Client: Which surface does this nanobody cover on its target, a UPF0033 domain-containing protein from Sulfuracidifex?

The target sequence is MEEMDLTSLECPGPFMKVATKLMTEKNLELRVMFKDARCRSMILDAAKLIKCEILEDKNENGIFVIAIKKNGSVEDGSQKDIKLGGC

The starting nanobody is QVQLVESGGGLVQAGGSLRLSCAASGRTVSNMFFGWFRQAPGKERESVAAIWPDGSAIHYADSVKGRFTISRDNSKNTVYLQMNSLKPEDTAVYYCAALSFNLERYTVRKLYWGQGTQVTVSS

Computed backbone of the complex, before any changes:
Amino acid sequence: MEEMDLTSLECPGPFMKVATKLMTEKNLELRVMFKDARCRSMILDAAKLIKCEILEDKNENGIFVIAIKKNGSVEDGSQKDIKLGGC
Amino acid sequence: QVQLVESGGGLVQAGGSLRLSCAASGRTVSNMFFGWFRQAPGKERESVAAIWPDGSAIHYADSVKGRFTISRDNSKNTVYLQMNSLKPEDTAVYYCAALSFNLERYTVRKLYWGQGTQVTVSS
């Protein structure tokens, strides 16, 4: 599992880093930490849009922790590996 | 619905410049995160640059920092990627992508991808 400590960034920084990663990698297990509830909401929405699985969603002493799993190609069998790169 | 249309790709010699455009067609307005992504043959797609709806936050991949500039014109729902000092390793299909938001509720509603535009940098 890859870990990203984004607690030094203000929103939208954490969202921008997570979203760009979810939109590029075909297989990913990512655990991110950050401090802004607005980014939590948007990260969860983006993960669901890309059909990723949320493994962990908690707050520890004011730090949000989200774990996301992305599995391979999109279900639509007409897509090639190089097209969207979503879940 | 929204369609993203990329333009400006082509063949250019190393050291040259290209400017890519991504226009959001339809009646789409406002609060969209835009990103440029690229994929070379046989490689995984990578992020190149991204820009927040109001332009206040910008991300660049390390491999393009100082050479590429992302910008946006919200009146035209268009995002640009100015690519300077191009290298053969920049050769790829470049994709525009967008996430539409409701920023009052901090929600993400839809993801859009463009069809891609080929950029080829010859030595």
């Amino acid at each position: 599992m890859e870990e990203m400590d984004l607690t030094s960034l203000e929103c939208p920084g954490p969202f921008m880093k997570v979203a760009t990663k979810l939109m590029t990698e075909k297989n990913l297990e990512l655990r991110v930490m950050f401090k802004d509830a607005r980014c939590r909401s948007m990260i969860l929405d983006a993960a669901k849009l890309i059909k990723c699985e949320i493994l962990e969603d908690k707050n520890e002493n004011g730090i949000f922790v989200i774990a996301i799993k992305k599995n391979g190609s999109v279900e639509d069998g007409s897509q090639k590996d190089i097209k969207l790169g979503g879940c | 619905q929204v369609q993203l249309v990329e333009s400006g790709g082509g063949l250019v010699q190393a050291g040259g410049s290209l400017r890519l455009s991504c226009a959001a067609s339809g009646r789409t307005v406002s609060n969209m995160f835009f990103g440029w992504f690229r994929q070379a043959p046989g490689k995984e797609r990578e992020s190149v640059a991204a820009i927040w709806p109001d332009g206040s936050a910008i991300h660049y991949a390390d491999s393009v920092k100082g050479r590429f500039t992302i910008s946006r014109d919200n009146s035209k729902n268009t995002v640009y990627l100015q690519m300077n000092s191009l290298k053969p390793e920049d050769t790829a299909v470049y994709y525009c992508a967008a996430l539409s938001f409701n920023l009052e509720r901090y929600t993400v509603r839809k993801l859009y991808w463009g069809q891609g535009t080929q950029v080829t940098v010859s030595s």

Consultant: It covers a largely hydrophobic helical face, including the target's F15, M16, M23 and M42, with charged R38 and D45 alongside. Numbering runs sequentially along each chain, without an antibody scheme. The structures are models, and the binding effects drawn from them are estimates that no experiment has checked.

Client: What does W52→L do in the nanobody's CDR2?

Consultant: It is predicted to improve binding and is carried forward. Tryptophan lies against the target's P12, F15, M16 and M42, whereas leucine only grazes M16. The nanobody shifts, and its E44 gains a salt bridge to the target's K26, so the benefit may come from the new seating.

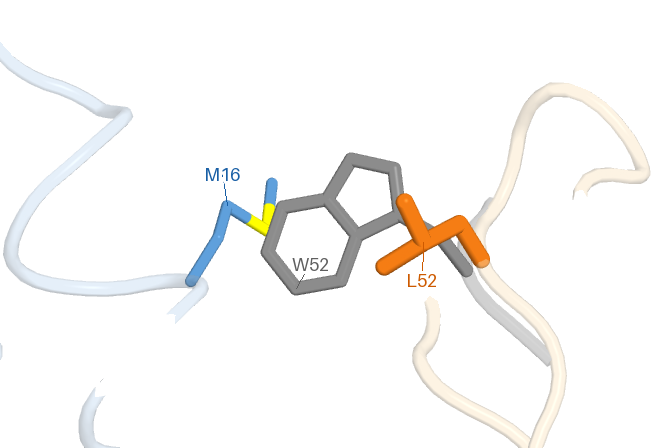
W52→L near the target's M16, with the old binder laid onto the new pose; old side chains are gray, new ones orange and target residues blue. Throughout, dashed lines are the polar contacts of just the one model drawn; the text goes by what most predictions agree on, which may be fewer bonds.

Client: What about L99→V + V108→I, both in CDR3?

Consultant: That design scores far below the best design so far. Beforehand, L99 lightly touches the target's F15, A19, A46 and L49, while V108 rests against F15, M42 and D45. Afterwards there is no reliable pose to interpret, and the pair alone cannot apportion blame.

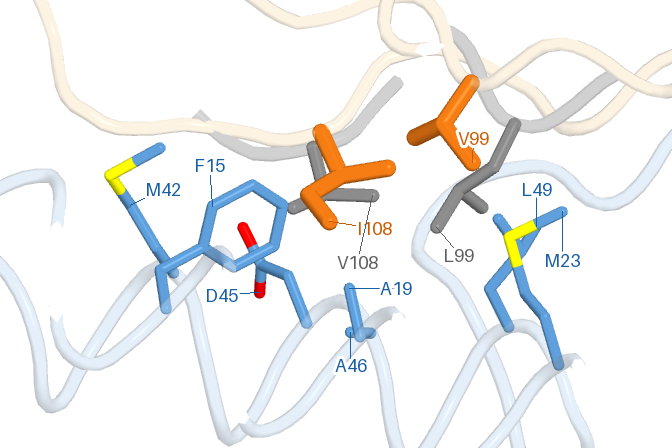
L99→V + V108→I amid the target's F15, A19, M42 and D45.

Client: And shrinking position 52 with L52→A?

Consultant: The prediction is impaired binding. Alanine trades a slight contact with the target's M16 for one with T20. The pose moves again, and the nanobody's I58 and L111 lose their contacts. A methyl group may be too small to maintain the seating.

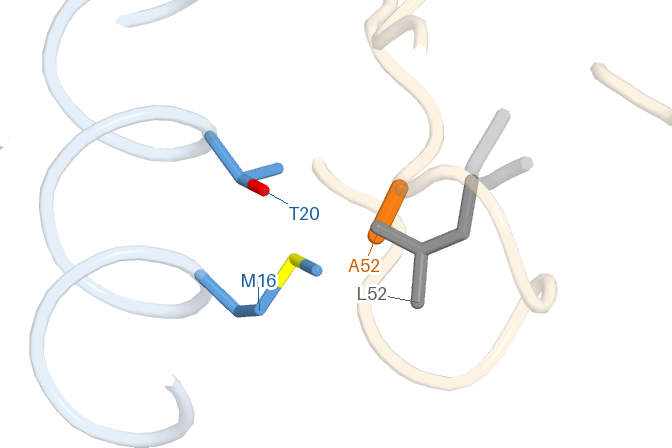
L52→A beside the target's M16 and T20.

Client: How does Y106→G fare in CDR3?

Consultant: It scores below the best design so far. Tyrosine nestles against the target's C11, R38 and M42 and hydrogen-bonds to R38. Glycine offers just a backbone hydrogen bond to S41 in a shifted pose, probably a poor substitute for a broad ring with a polar tip.

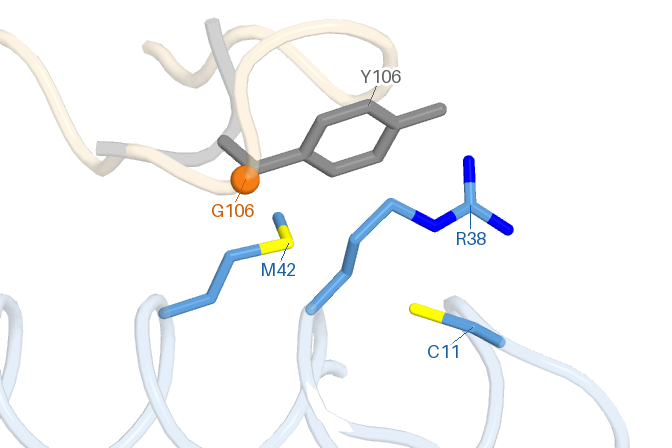
Y106→G with the target's C11, R38 and M42.

Client: What happens with R109→H in the same loop?

Consultant: Predicted binding is essentially unchanged, and arginine stays. Both side chains merely brush the target's L49, suggesting that the positive charge contributes little.

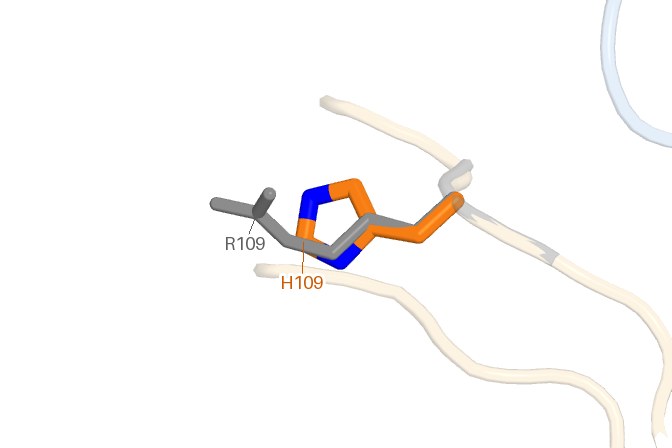
R109→H, with no target residue close enough to draw.

Client: And L111→V, near the end of CDR3?

Consultant: This mutation is predicted to impair binding. Leucine reaches the target's M23, while the shorter valine only skims L49. The nanobody's L99 picks up M23, apparently without making up the difference.

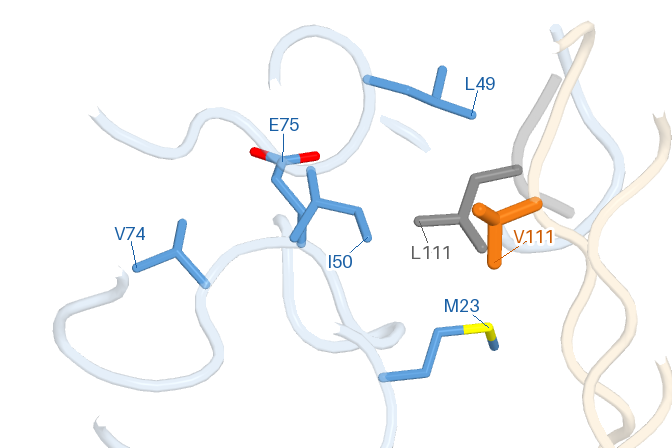
L111→V near the target's M23, L49 and I50.

Client: What does L99→N do?

Consultant: It scores far below the best design so far, and the model finds no dependable pose. Asparagine is close to leucine in size but polar. Among the target's F15, A19, A46 and L49, its amide would probably lack hydrogen-bond partners. Leucine's light contacts evidently understate its role.

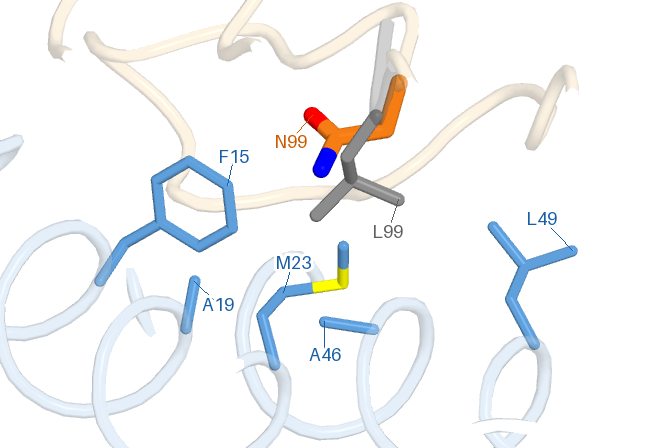
L99→N laid onto the earlier pose, among the target's F15, A19, A46 and L49.

Client: How about V108→I by itself?

Consultant: It too is predicted to impair binding. Isoleucine keeps valine's contacts with the target's F15, M42 and D45 and adds A46, so the extra carbon may crowd a snug site. The drop is smaller than for the earlier pair, suggesting that valine at 99 adds to the harm there.

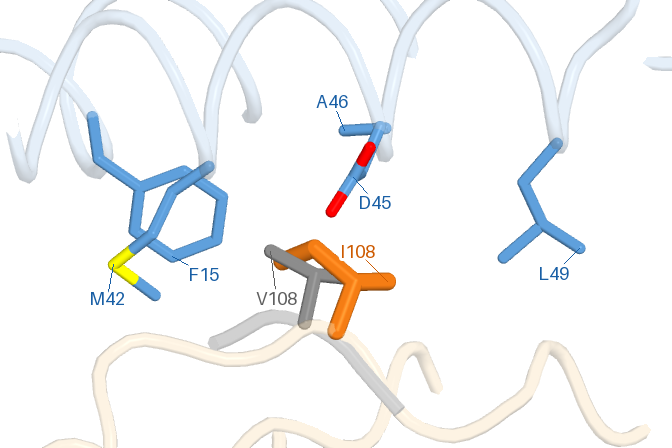
V108→I against the target's F15, M42, D45 and A46.

Client: What about H59→A in CDR2?

Consultant: The design scores below the best design so far. Both residues contact the target's T24, though alanine has less surface to offer. The nanobody's L111 also loses the target's M23, so the cost may be partly indirect.

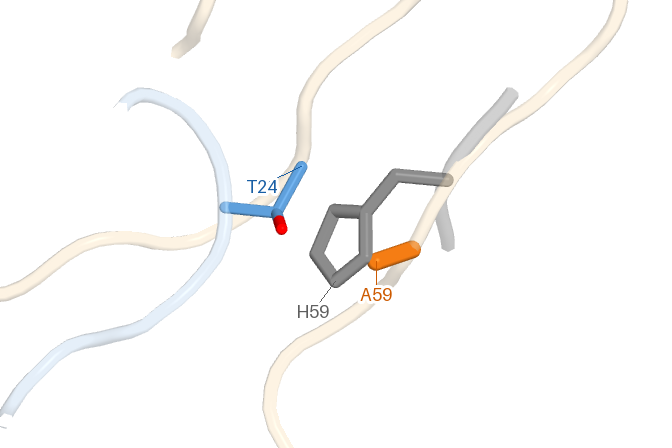
H59→A next to the target's T24.

Client: And F33→E + F101→W, in CDR1 and CDR3?

Consultant: Together they are predicted to impair binding. F33 covers the target's F15, M16 and A19, whereas glutamate makes only a hydrogen bond to T20. Tryptophan at 101 keeps F15 and M42 but loses M16. A charge on this greasy patch could be costly, as could the larger ring; their effects cannot be separated.

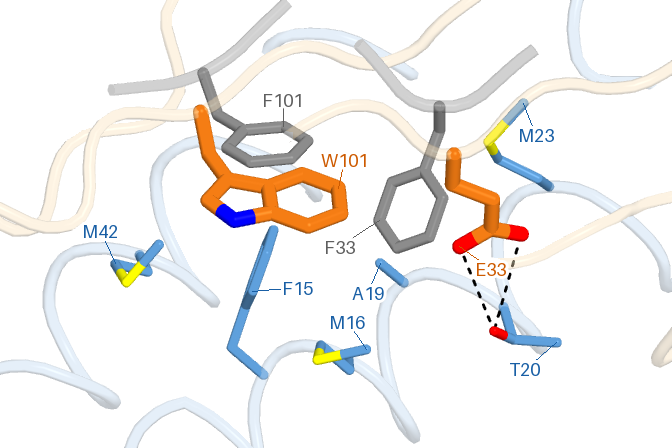
F33→E + F101→W around the target's F15, M16, T20 and M42.

Client: What comes of F33→L?

Consultant: It scores above the best design so far and takes its place. Leucine gives up the target's F15 and M16, keeps A19 and reaches M23, while the nanobody's P53 meets M16. A smaller, flexible hydrophobe plausibly fits this stretch of helix better than a rigid ring.

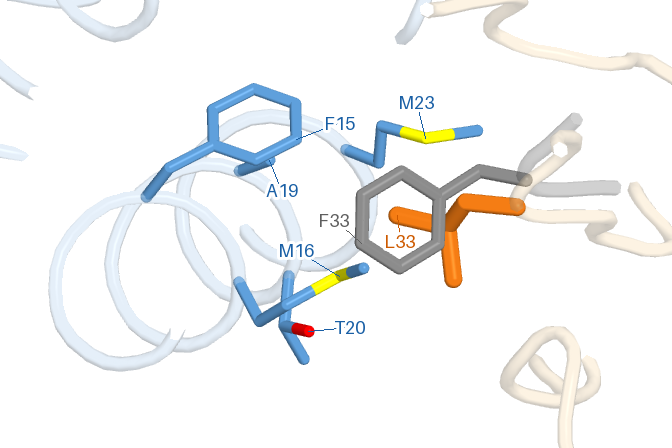
F33→L along the target's F15, M16, A19 and M23.

Client: With leucine at 33, what does L111→V do?

Consultant: This time predicted binding holds about level, and leucine remains. Here L111 only grazes the target's L49 and I50, and valine makes no lasting contact. Shortening probably costs little because this leucine is already away from the target's M23.

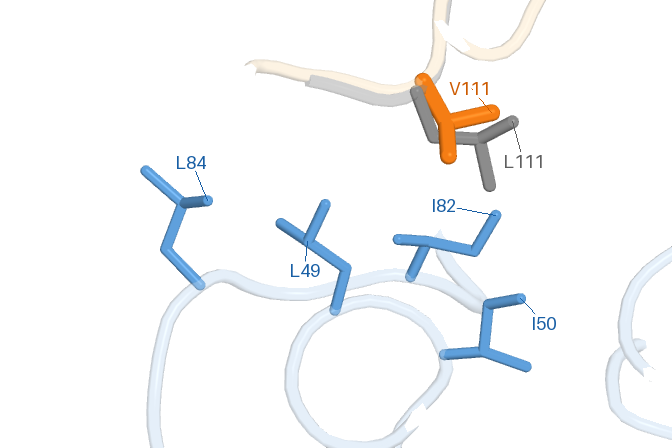
L111→V near the target's L49 and I50.

Client: How do G55→T + T107→R fare, in CDR2 and CDR3?

Consultant: The pair is predicted to improve binding, and both are kept. Position 55 has no stable target contact before or after. At 107, a faint touch on the target's M42 gives way to a salt bridge with D45. The neighboring V108 gains a backbone hydrogen bond to the target's D45 and contacts with A46 and L49. Charge pairing is the likelier explanation, but neither mutation appears alone.

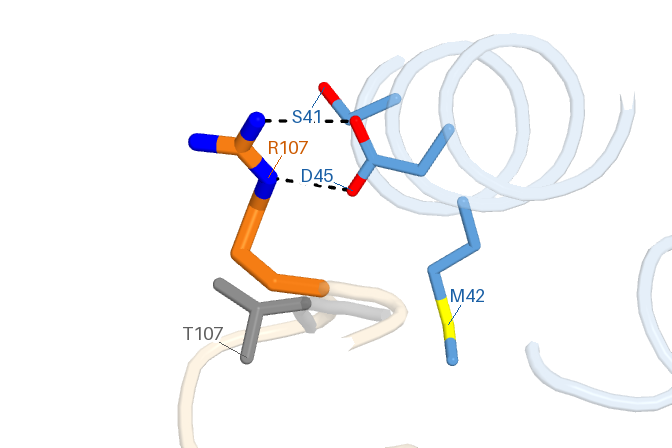
T107→R beside the target's S41, M42 and D45.

Client: What about L52→W + R109→T?

Consultant: That scores about even with the best design so far, which stands. Leucine contacts the target's M16; tryptophan adds F15, A19 and a hydrogen bond to T20, while the nanobody's F101 loses M16. Threonine at 109, like arginine, only brushes the target's L49.

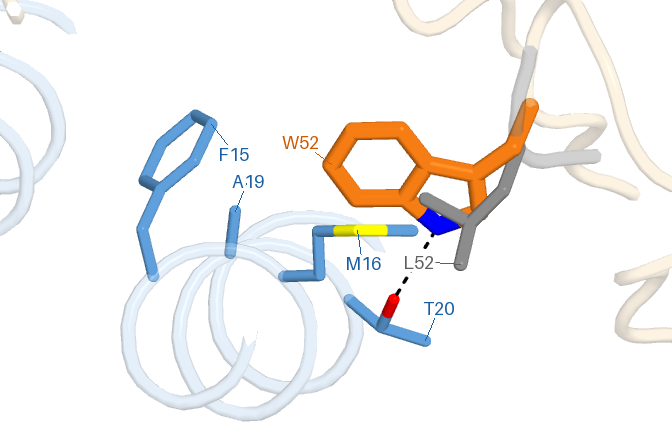
L52→W from the paired mutation, with the target's F15, M16, A19 and T20.

Client: And L52→W alone?

Consultant: Again there is no appreciable predicted change, so leucine stays. Tryptophan makes the same contacts and F101 again loses the target's M16, so R109→T seems neutral too. Leucine's early advantage apparently depends on context, perhaps on the bulky phenylalanine then at the nanobody's position 33.

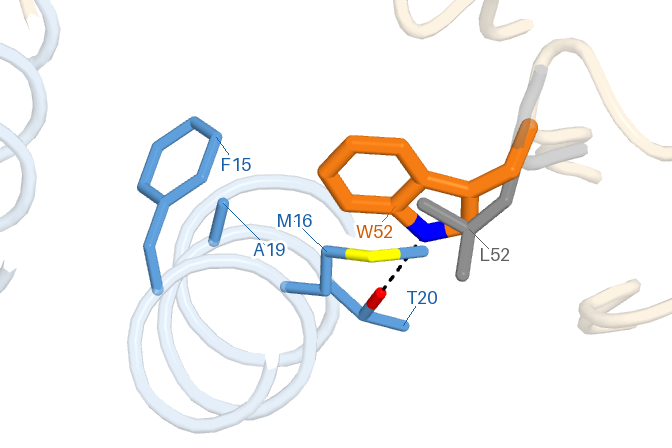
L52→W alone, with the target's F15, M16, A19 and T20.

Client: What does L111→Y do?

Consultant: Binding is predicted to be impaired. In this background leucine is back against the target's M23, and tyrosine extends to L49 and I50 as well. However, the nanobody's framework residues F37 and W113 lose the target's V74, and R45 loses its backbone hydrogen bond to S73. The ring may push that target loop aside.

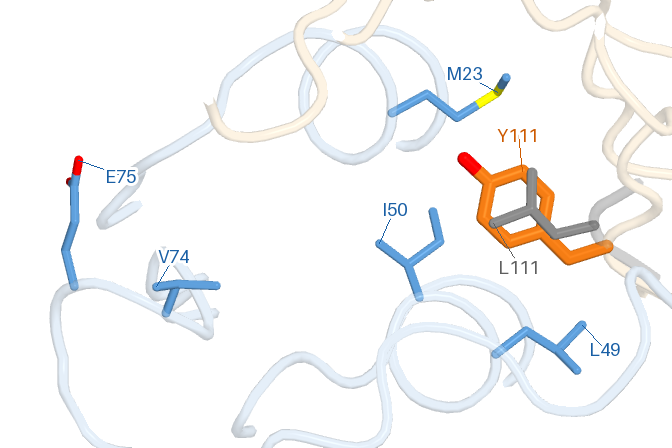
L111→Y among the target's M23, L49, I50 and V74.

Client: Which design comes out best overall?

Consultant: The one carrying F33→L + W52→L + G55→T + T107→R. It scores far above the starting design, with a confidently modeled interface.

Its sequence is QVQLVESGGGLVQAGGSLRLSCAASGRTVSNMLFGWFRQAPGKERESVAAILPDTSAIHYADSVKGRFTISRDNSKNTVYLQMNSLKPEDTAVYYCAALSFNLERYRVRKLYWGQGTQVTVSS

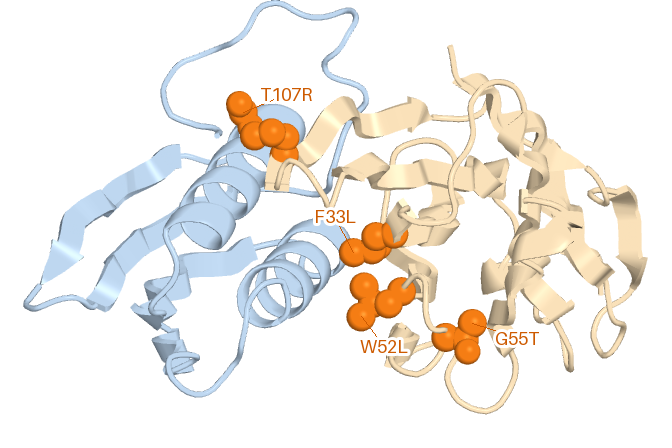
The whole final complex, with the target pale blue, the binder pale orange and side chains that differ from the start as orange spheres.

Client: So what does this target want from a binder?

Consultant: The predictions favor well-fitted hydrophobic side chains across its helices, with polar partners around them. In CDR3, that means F101 over the target's F15, M16 and M42, a compact V108 beside D45 and A46, and leucine retained at 99. Y106 supplies a ring and a hydrogen bond at the target's R38, and R107 pairs with D45, although its benefit is only seen together with T55.

Leucines at 33 and 111 suit the target's M23, and H59 suits T24. Position 52 takes leucine or, in the later background, tryptophan, while 109 is tolerant. In the framework, E44 pairs with the target's K26, and F37, R45 and W113 hold the loop around V74.

The predictions argue most strongly against disturbing L99. They also disfavor stripping side chains from 52, 59 or 106, adding bulk at 108 or 111, and combining glutamate at 33 with tryptophan at 101. A larger side chain that touches more of this target does not necessarily bring better predicted binding.